# Redesigning a minibinder against an Asp23/Gls24 family envelope stress response protein from Lachnospiraceae

Target sequence, which may be one domain of the protein: MDTIKIANEVVAVIAALAAMEVDGVKSMAGNITNEMIQKLSKKSLSKGVRVDVNEGRVSVVLMLNIDYNASIPKVSENVQNRVKNAIESMTDLCVLEVVVKVAGVSVA

Starting binder sequence: SSLSKLLPFSVKLEDGSIALLGREGDGPYILLVYDKEENDLDVFVFPKSADIEIDVNKREVYVRYGNREVLVRVEEEDGKKKFKVYERERN

Backbone model:
């Protein structure tokens, strides 16, 4: 009996929103925001988050803009933890890794 | 095997479309509707104080926060089930 797989885009949105909940994350690359209502496409998501799902296992790469006052290592660790928890709480997937890339540091 | 954890609302359609409502820890509610045919996503983020009503039998979820309302429900169109998303901003 076939099981409907969760599309990579669904996992990508979960990861992006979780990352933006972390103190020190200013924004994400692309047009992904924490606004209450968004219509998102695969194209806009791919600018800020990449997801690979293979046999129930997930690897995530995030492109984040970090506040200049924030500790990049600490923010990255907090993002990794929150993203893993969000994906694993909302799906049956197992997160193998979350890679945080700093796209920029915001002074404003 | 279980493919997802127990969420307040989680619906999968035969075509691969998905709607779910969930949250992580003390974070906001995420209401996500993925339309497989159109390959697009509607994403709604609400504070935990939002009013949420779920009708499991109708496979509907209604969320209200402030002057904003969102209704997601399953409707039949040409013999196929589809998610419909209705949203309103009241004055």
């Amino acid at each position: 009996m076939d099981t409907i797989k969760i599309a990579n885009e669904v996992v990508a949105v979960i990861a992006a929103l979780a990352a933006m909940e972390v103190d020190g994350v200013k924004s994400m690359a692309g047009n992904i925001t924490n606004e209450m209502i968004q219509k998102l496409s695969k194209k806009s998501l791919s600018k800020g988050v990449r997801v690979d799902v293979n046999e129930g296992r997930v690897s995530v790469v995030l492109m984040l803009n970090i506040d200049y006052n924030a500790s990049i290592p600490k923010v990255s660790e907090n993002v990794q933890n929150r993203v893993k928890n969000a994906i694993e709480s909302m799906t049956d997937l197992c997160v193998l890794e979350v890679v945080v890339k700093v796209a920029g540091v915001s002074v404003a | 095997s279980s493919l997802s954890k127990l969420l307040p609302f989680s619906v999968k359609l035969e075509d691969g479309s998905i709607a779910l409502l969930g949250r992580e820890g003390d974070g906001p509610y995420i209401l996500l509707v993925y339309d497989k045919e159109e390959n697009d996503l509607d994403v709604f983020v609400f504070p935990k104080s939002a009013d949420i009503e779920i009708d499991v039998n109708k496979r509907e979820v209604y969320v209200r926060y402030g002057n904003r309302e969102v209704l997601v429900r399953v409707e039949e169109e040409d013999g196929k089930k589809k998610f419909k998303v209705y949203e309103r901003e009241r004055n």

All structures and binding changes reported here are a computational model's predictions; none of them was measured.

## The pairing strand and its surroundings

The first variant carried L to V at position 41, in strand 4 of the binder. Against the target, it was predicted to be a better binder than its parent, the starting design. L41 had rested on target E9, and its backbone had hydrogen-bonded with the backbone of target L40. V41 kept both contacts and added target V13. Elsewhere, the binder's S4 gained a hydrogen bond to the backbone of target S89, Y34 reached target E9 and V43 reached target L17, while I30 lost target M90. The smaller side chain may have let the strand settle more closely. V41 was carried forward in the new parent.

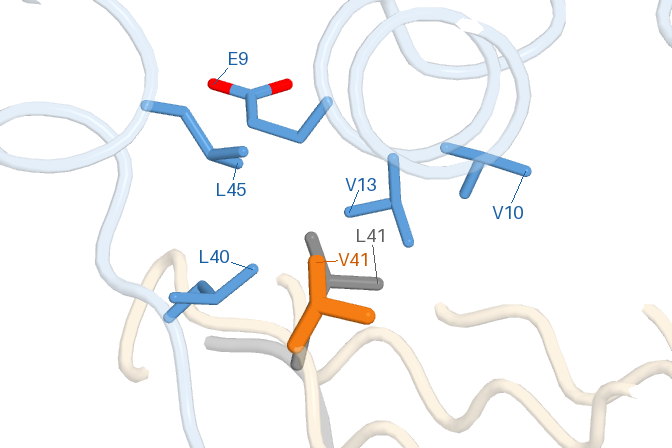
L to V at position 41, with the old side chain in gray, the new one in orange and target residues E9, V10, V13, L40 and L45 in blue. In every panel, a dashed line is a polar contact in that particular model; the text goes by what most predictions agree on, which may be fewer bonds.

The next variant combined K to Y at position 5, R to E at position 23 and R to A at position 68. For this trio, predicted binding to the target was far lower, and the parent was kept. In the parent, K5 on helix 1 had no lasting contact with the target, R23 on strand 2 only grazed target S89 and M90, and R68 on strand 7 lay against target I37. The model found no trustworthy placement for the variant, so its new contacts cannot be read. One likely contributor is that A68 is too short to cover I37 as R68 had, but the three replacements were not separated.

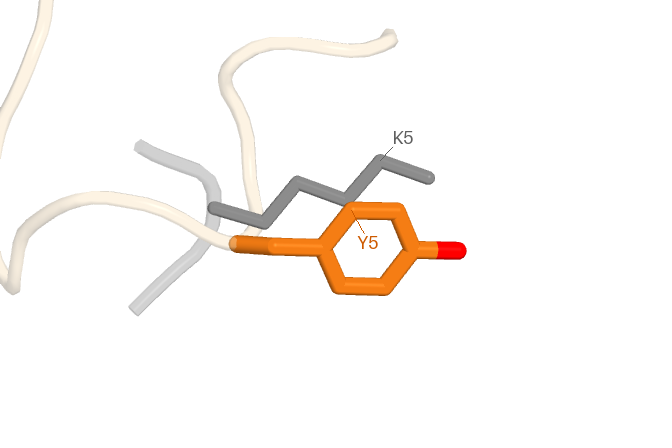
K to Y at position 5, with the variant laid onto the earlier design's pose and no target residue close enough to be drawn.

Another variant joined S to A at position 1, E to R at position 24 and V to L at position 41. A note on this combination: predicted binding went down sharply, and the parent stayed. S1 had lain loosely near target D92. E24, on strand 2, had touched target N85 and A86 and hydrogen-bonded to S89, and V41 had held target E9 and V13. No reliable pose was obtained for the variant. R24 probably placed a positive charge near the positive charge of target R82, which E24 had bridged in the starting design. The return to L41 may also have contributed.

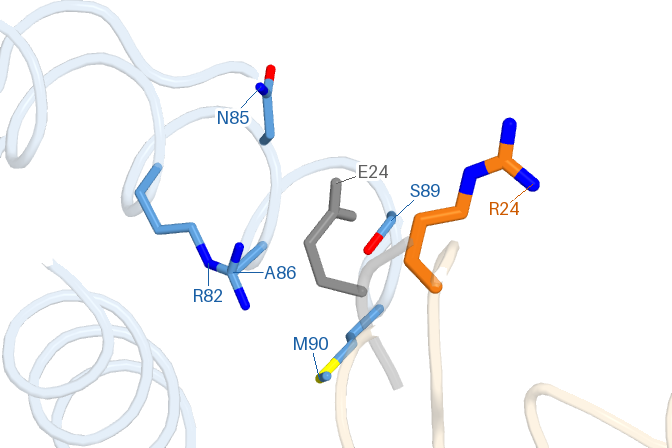
E to R at position 24, with the variant laid onto the earlier design's pose near target residues R82, N85, A86, S89 and M90.

## Strand 2 and the start of helix 1

Next came L to H at position 20, on strand 2. Seemingly, the variant's modelled affinity for the target was far lower than the parent's, and H20 was dropped. L20 had made only light contact with target V10, and the variant yielded no dependable pose in which to see what H20 did. A plausible reason is polarity: H is a poorer partner than L for a greasy residue such as V10.

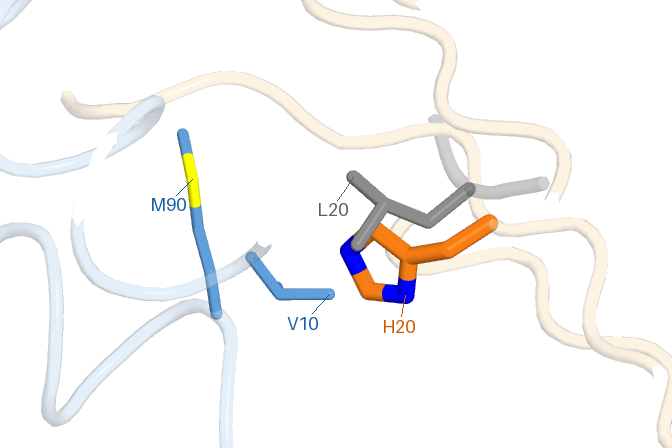
L to H at position 20, near target residues V10 and M90.

The same position was then tested with L to E. Against the target, the L to E at position 20 variant was predicted to be a far worse binder than the parent, which was retained. L20 again started from its light contact with target V10, and again no pose could be trusted. E20 would bring a negative charge to a largely hydrophobic neighborhood, which probably suits it even less than a neutral polar group.

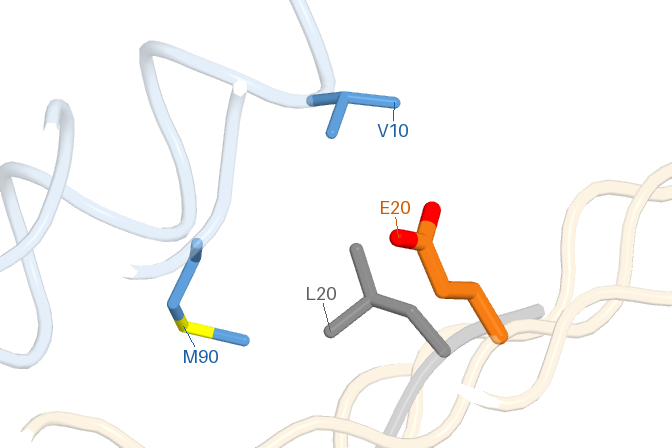
L to E at position 20, near target residues V10 and M90.

The following variant had S to E at position 4, on helix 1. For this replacement, predicted binding to the target was lower, and the parent was unchanged. The side chain of S4 had hydrogen-bonded to the backbone of target S89, its backbone had paired with that of target M90, and the residue had also touched M90 and T91. E4 held none of these contacts. The binder's S2, K12 and P28 also lost their contacts with target D92, I4 and E21, respectively, although V45 gained M36. The longer, charged side chain probably fitted poorly where a small one had sat close to the target.

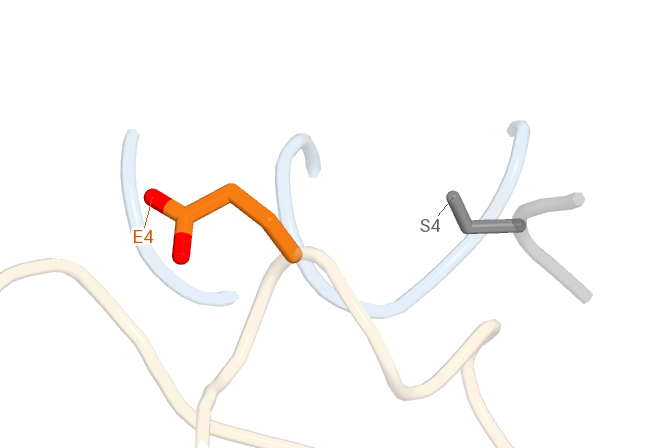
S to E at position 4, with the old binder laid onto the new pose and no target residue close enough to be drawn.

At the binder's first residue, the replacement was S to N at position 1. A note on this variant: predicted binding stayed about where it was, and the parent was kept. S1 had brushed target D92; N1 brushed both T3 and D92. The binder's K12 lost its contact with target I4. Both S and N are small, polar and uncharged, and at so loose a contact the exchange probably mattered little.

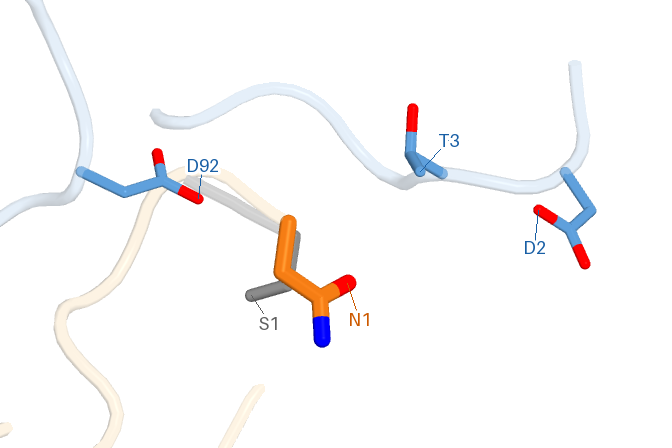
S to N at position 1, near target residues D2, T3 and D92.

## The helix, the sheet face and their shared contacts

A further variant combined L to F at position 3, L to R at position 20 and R to I at position 23. Seemingly, its modelled affinity for the target was far lower than the parent's, and none of the three was kept. L3, on helix 1, had rested on target I6, L20 had lightly met V10, and R23 had grazed S89 and M90. The model gave no pose firm enough to show their successors' contacts. R20 would place a charge beside V10, a likely handicap, but the data do not isolate it from the other two replacements.

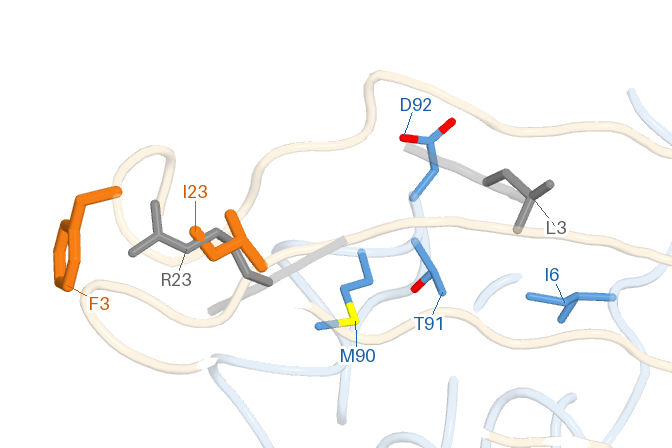
L to F at position 3 and R to I at position 23, with the variant laid onto the earlier design's pose near target residues I6, M90, T91 and D92.

The next combination was S to T at position 1, V to L at position 43 and Y to Q at position 65. Against the target, this variant was predicted to be a far worse binder than the parent, which stayed in place. V43, on strand 4, had touched target V13, L17, Q38 and L40 while its backbone paired with Q38. Y65, on strand 6, had covered target M36, and S1 had only brushed D92. The variant's pose was too uncertain to interpret. With V43 already hemmed in by four target residues, the larger L may have been crowded, though losing the Y65 ring could equally have hurt.

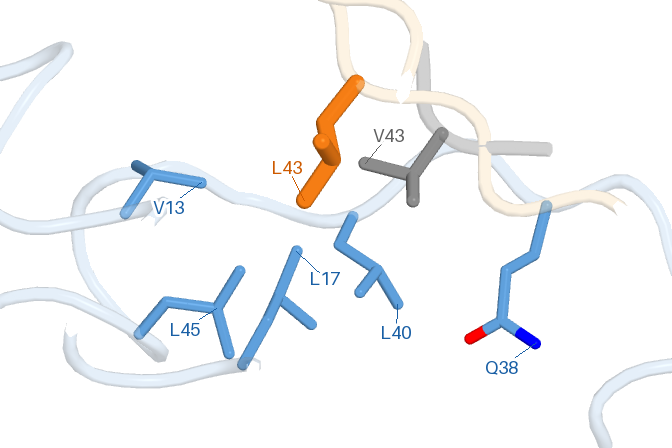
V to L at position 43, near target residues V13, L17, Q38, L40 and L45.

On helix 1, the replacement was S to K at position 2. For this variant, predicted binding to the target was higher, and K2 entered the new parent. S2 had touched target I6 and L93 and paired through its backbone with D92, whereas K2 held no lasting contact. The binder's L3 lost I6, and S4 lost its hydrogen bonds to S89 and M90. In return, P8 and L20 met target M90, and I18 met A7. These gains are hydrophobic, but the contacts do not clearly explain why they should outweigh the losses.

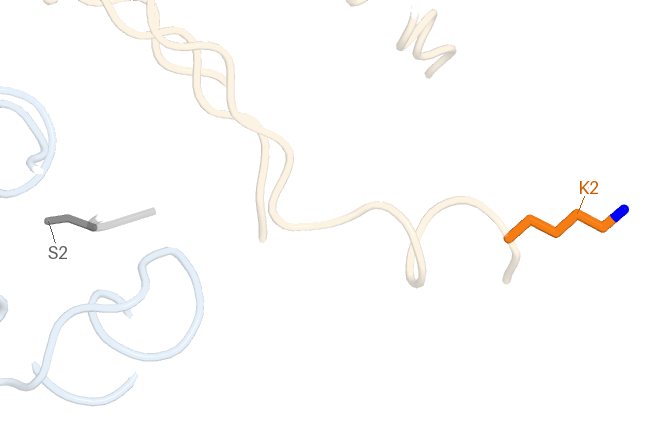
S to K at position 2, with the old binder laid onto the new pose and no target residue close enough to be drawn.

Three replacements then came together: N to Y at position 39, V to Y at position 45 and Y to I at position 65. A note on this variant: predicted binding fell steeply, and the parent was retained. N39 and V45, both on strand 4, had paired through their backbones with target K42 and M36, respectively, and touched those same residues. Y65 had also covered M36. No believable pose emerged. The large ring of Y45 may have been too bulky for the space V45 had filled, but the trio cannot be untangled.

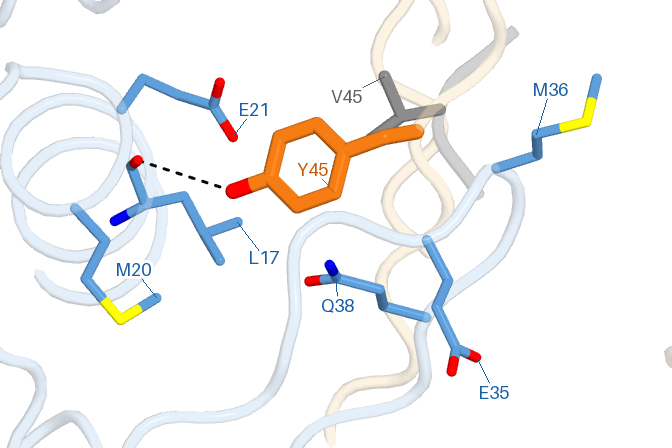
V to Y at position 45, near target residues L17, M20, E21, E35, M36 and Q38.

The next variant changed I to L at position 18, L to T at position 20 and L to M at position 32. Seemingly, its modelled affinity for the target was far lower than the parent's, and the parent stood. I18 had sat against target I6 and A7, L20 against M90, and L32, on strand 3, against V13 and I14. The new contacts could not be resolved with confidence. T20 is shorter and more polar than L20, so it probably served M90 less well; the other two exchanges kept hydrophobic character, and their shares are unknown.

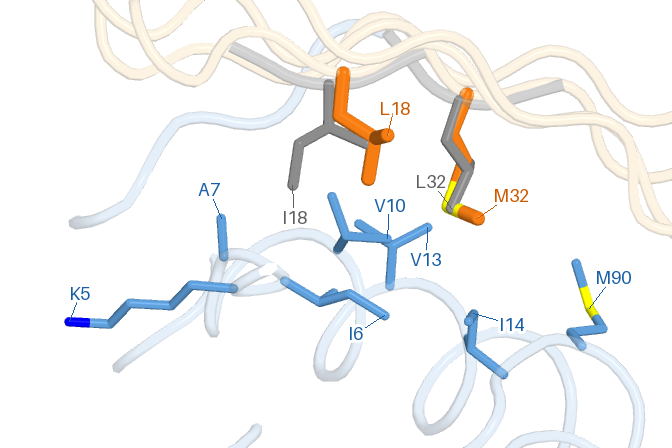
I to L at position 18 and L to M at position 32, near target residues K5, I6, A7, V10, V13, I14 and M90.

## The strand 2 to strand 3 turn and the pairing strand

This variant brought E to L at position 24, P to R at position 28 and N to E at position 39. Against the target, it was predicted to be a far better binder than the parent, and all three replacements were carried forward. E24 had touched target N85, A86 and S89; L24 turned to L17, E21 and M90. R28 lay loosely near E21 and N34, where P28 had only grazed E21. E39 kept the backbone pairing with K42, though it also came near the like charge of E9. The backbones of the binder's G25 and D26 gained hydrogen bonds to E21, while L20 lost M90, L32 lost I14 and V43 lost L40. The new hydrophobic contact of L24 with L17 and M90 is a likely contributor, but the three were not tested apart.

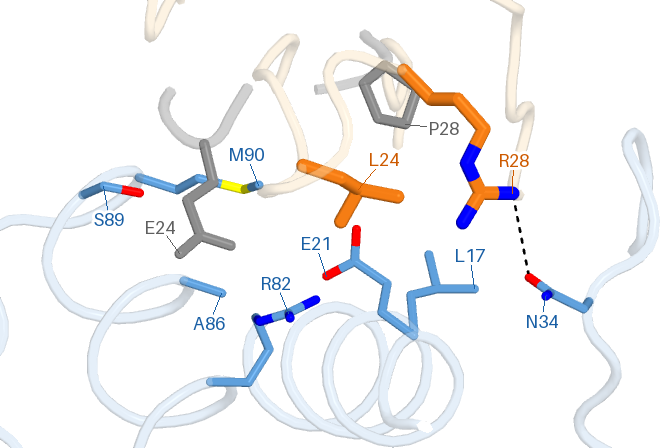
E to L at position 24 and P to R at position 28, near target residues L17, E21, N34, R82, A86, S89 and M90.

Next were E to K at position 39, V to L at position 41 and E to K at position 89. For this combination, predicted binding to the target was far lower, and the parent was kept. K39 lost the backbone pairing with target K42 and only skimmed it, whereas L41 held the same contacts as V41. Residue 89, on strand 8, had no lasting target contact before or after. Small gains by the binder's L32, D42 and V43 came with the loss of D40's contact with K39. Setting K39 beside K42 probably brought two positive charges together, yet the contacts seem too little changed to account for so large a drop.

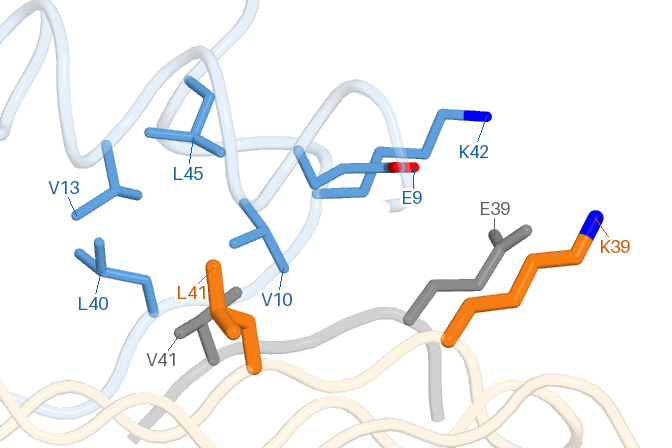
V to L at position 41 and E to K at position 39, near target residues E9, V10, V13, L40, K42 and L45.

Position 2 was then returned from K to S. A note on K to S at position 2: predicted binding held about steady, and K2 stayed in the parent. Neither side chain had a lasting contact with the target, which fits the small effect. In this later parent, the positive charge at position 2 appeared to matter little.

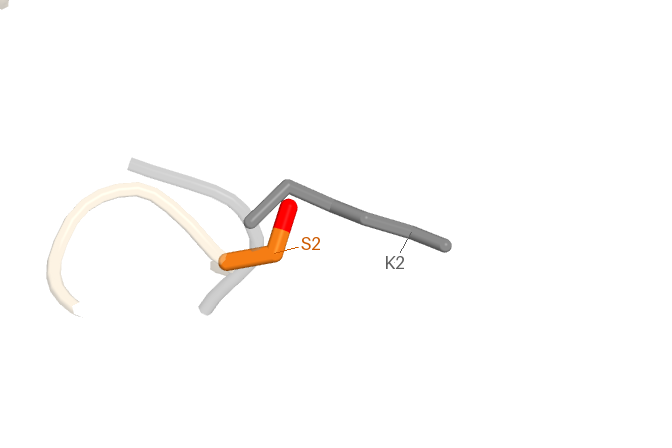
K to S at position 2, with no target residue close enough to be drawn.

The last variant joined R to Q at position 23, D to G at position 26 and V to L at position 45. Seemingly, its modelled affinity for the target was higher than the parent's, and all three replacements were adopted. Q23 grazed target M90 as R23 had. G26 kept the backbone hydrogen bond to E21 but removed the negative charge that D26 had held near it. L45 kept its contact with L17 and its backbone pairing with M36, while its side chain also reached N34 and M36. Relief of the charge clash and the wider reach of L45 may both have helped; their shares are unknown.

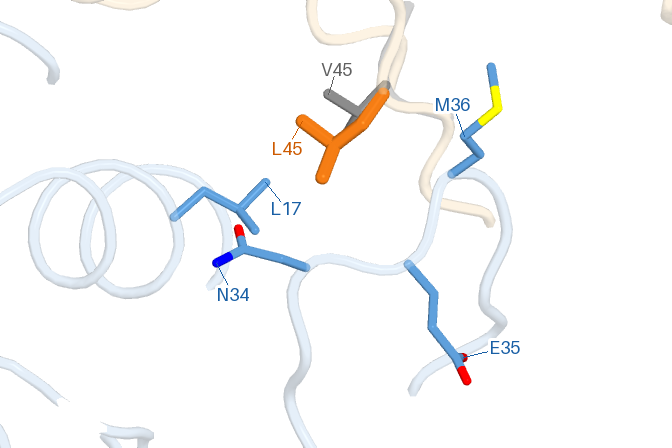
V to L at position 45, near target residues L17, N34, E35 and M36.

This last variant was the best design overall, predicted to bind far better than the starting design.

Final binder sequence: SKLSKLLPFSVKLEDGSIALLGQLGGGRYILLVYDKEEEDVDVFLFPKSADIEIDVNKREVYVRYGNREVLVRVEEEDGKKKFKVYERERN

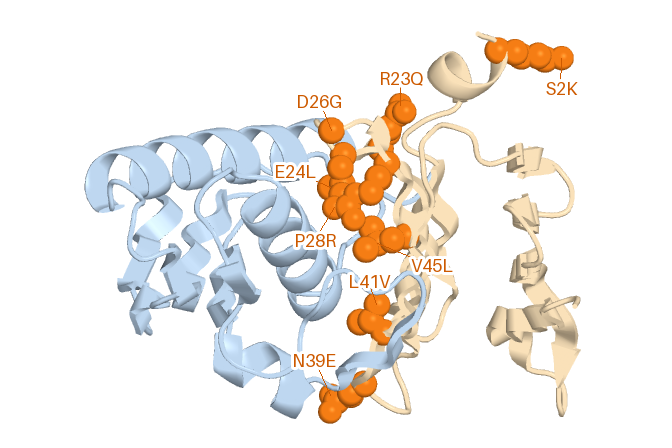
The whole final complex, with the target in pale blue, the binder in pale orange and the side chains that differ from the start shown as orange spheres.

## What this target wants from a binder

The predictions favor a binder whose strand 4 pairs with the target's strand from M36 to K42 while its hydrophobic side chains cover the neighboring helices. Positions 41, 43 and 45 carry much of this contact, meeting target V13, L17 and M36. V was favored over L at 41 when tested alone. V at 43 and L at 45 belong to the best design, but their alternatives were tried only in combinations.

Strands 2 and 3 need hydrophobic residues facing target A7, V10, V13, L17 and M90, chiefly at positions 18, 20, 24, 30 and 32, with Y34 beside them. Position 20 gives the firmest warning: H and E each cost much predicted binding alone, and R and T appeared only in losing combinations. L at 24 came with a large gain, and R there with a large loss, though never in isolation.

Charge deserves care. Near target E21, the predictions favor G at 26 over D, and R at 28 is compatible with a strong design. Near target K42, E at 39 accompanied a gain and K a loss, again only in combinations. At position 4, a small S was favored over E. Positions 1 and 2 look more forgiving: S to N at 1 and K to S at 2 changed little, although S to K at 2 had helped in an earlier parent.

Whether any of these designs binds in reality remains unknown.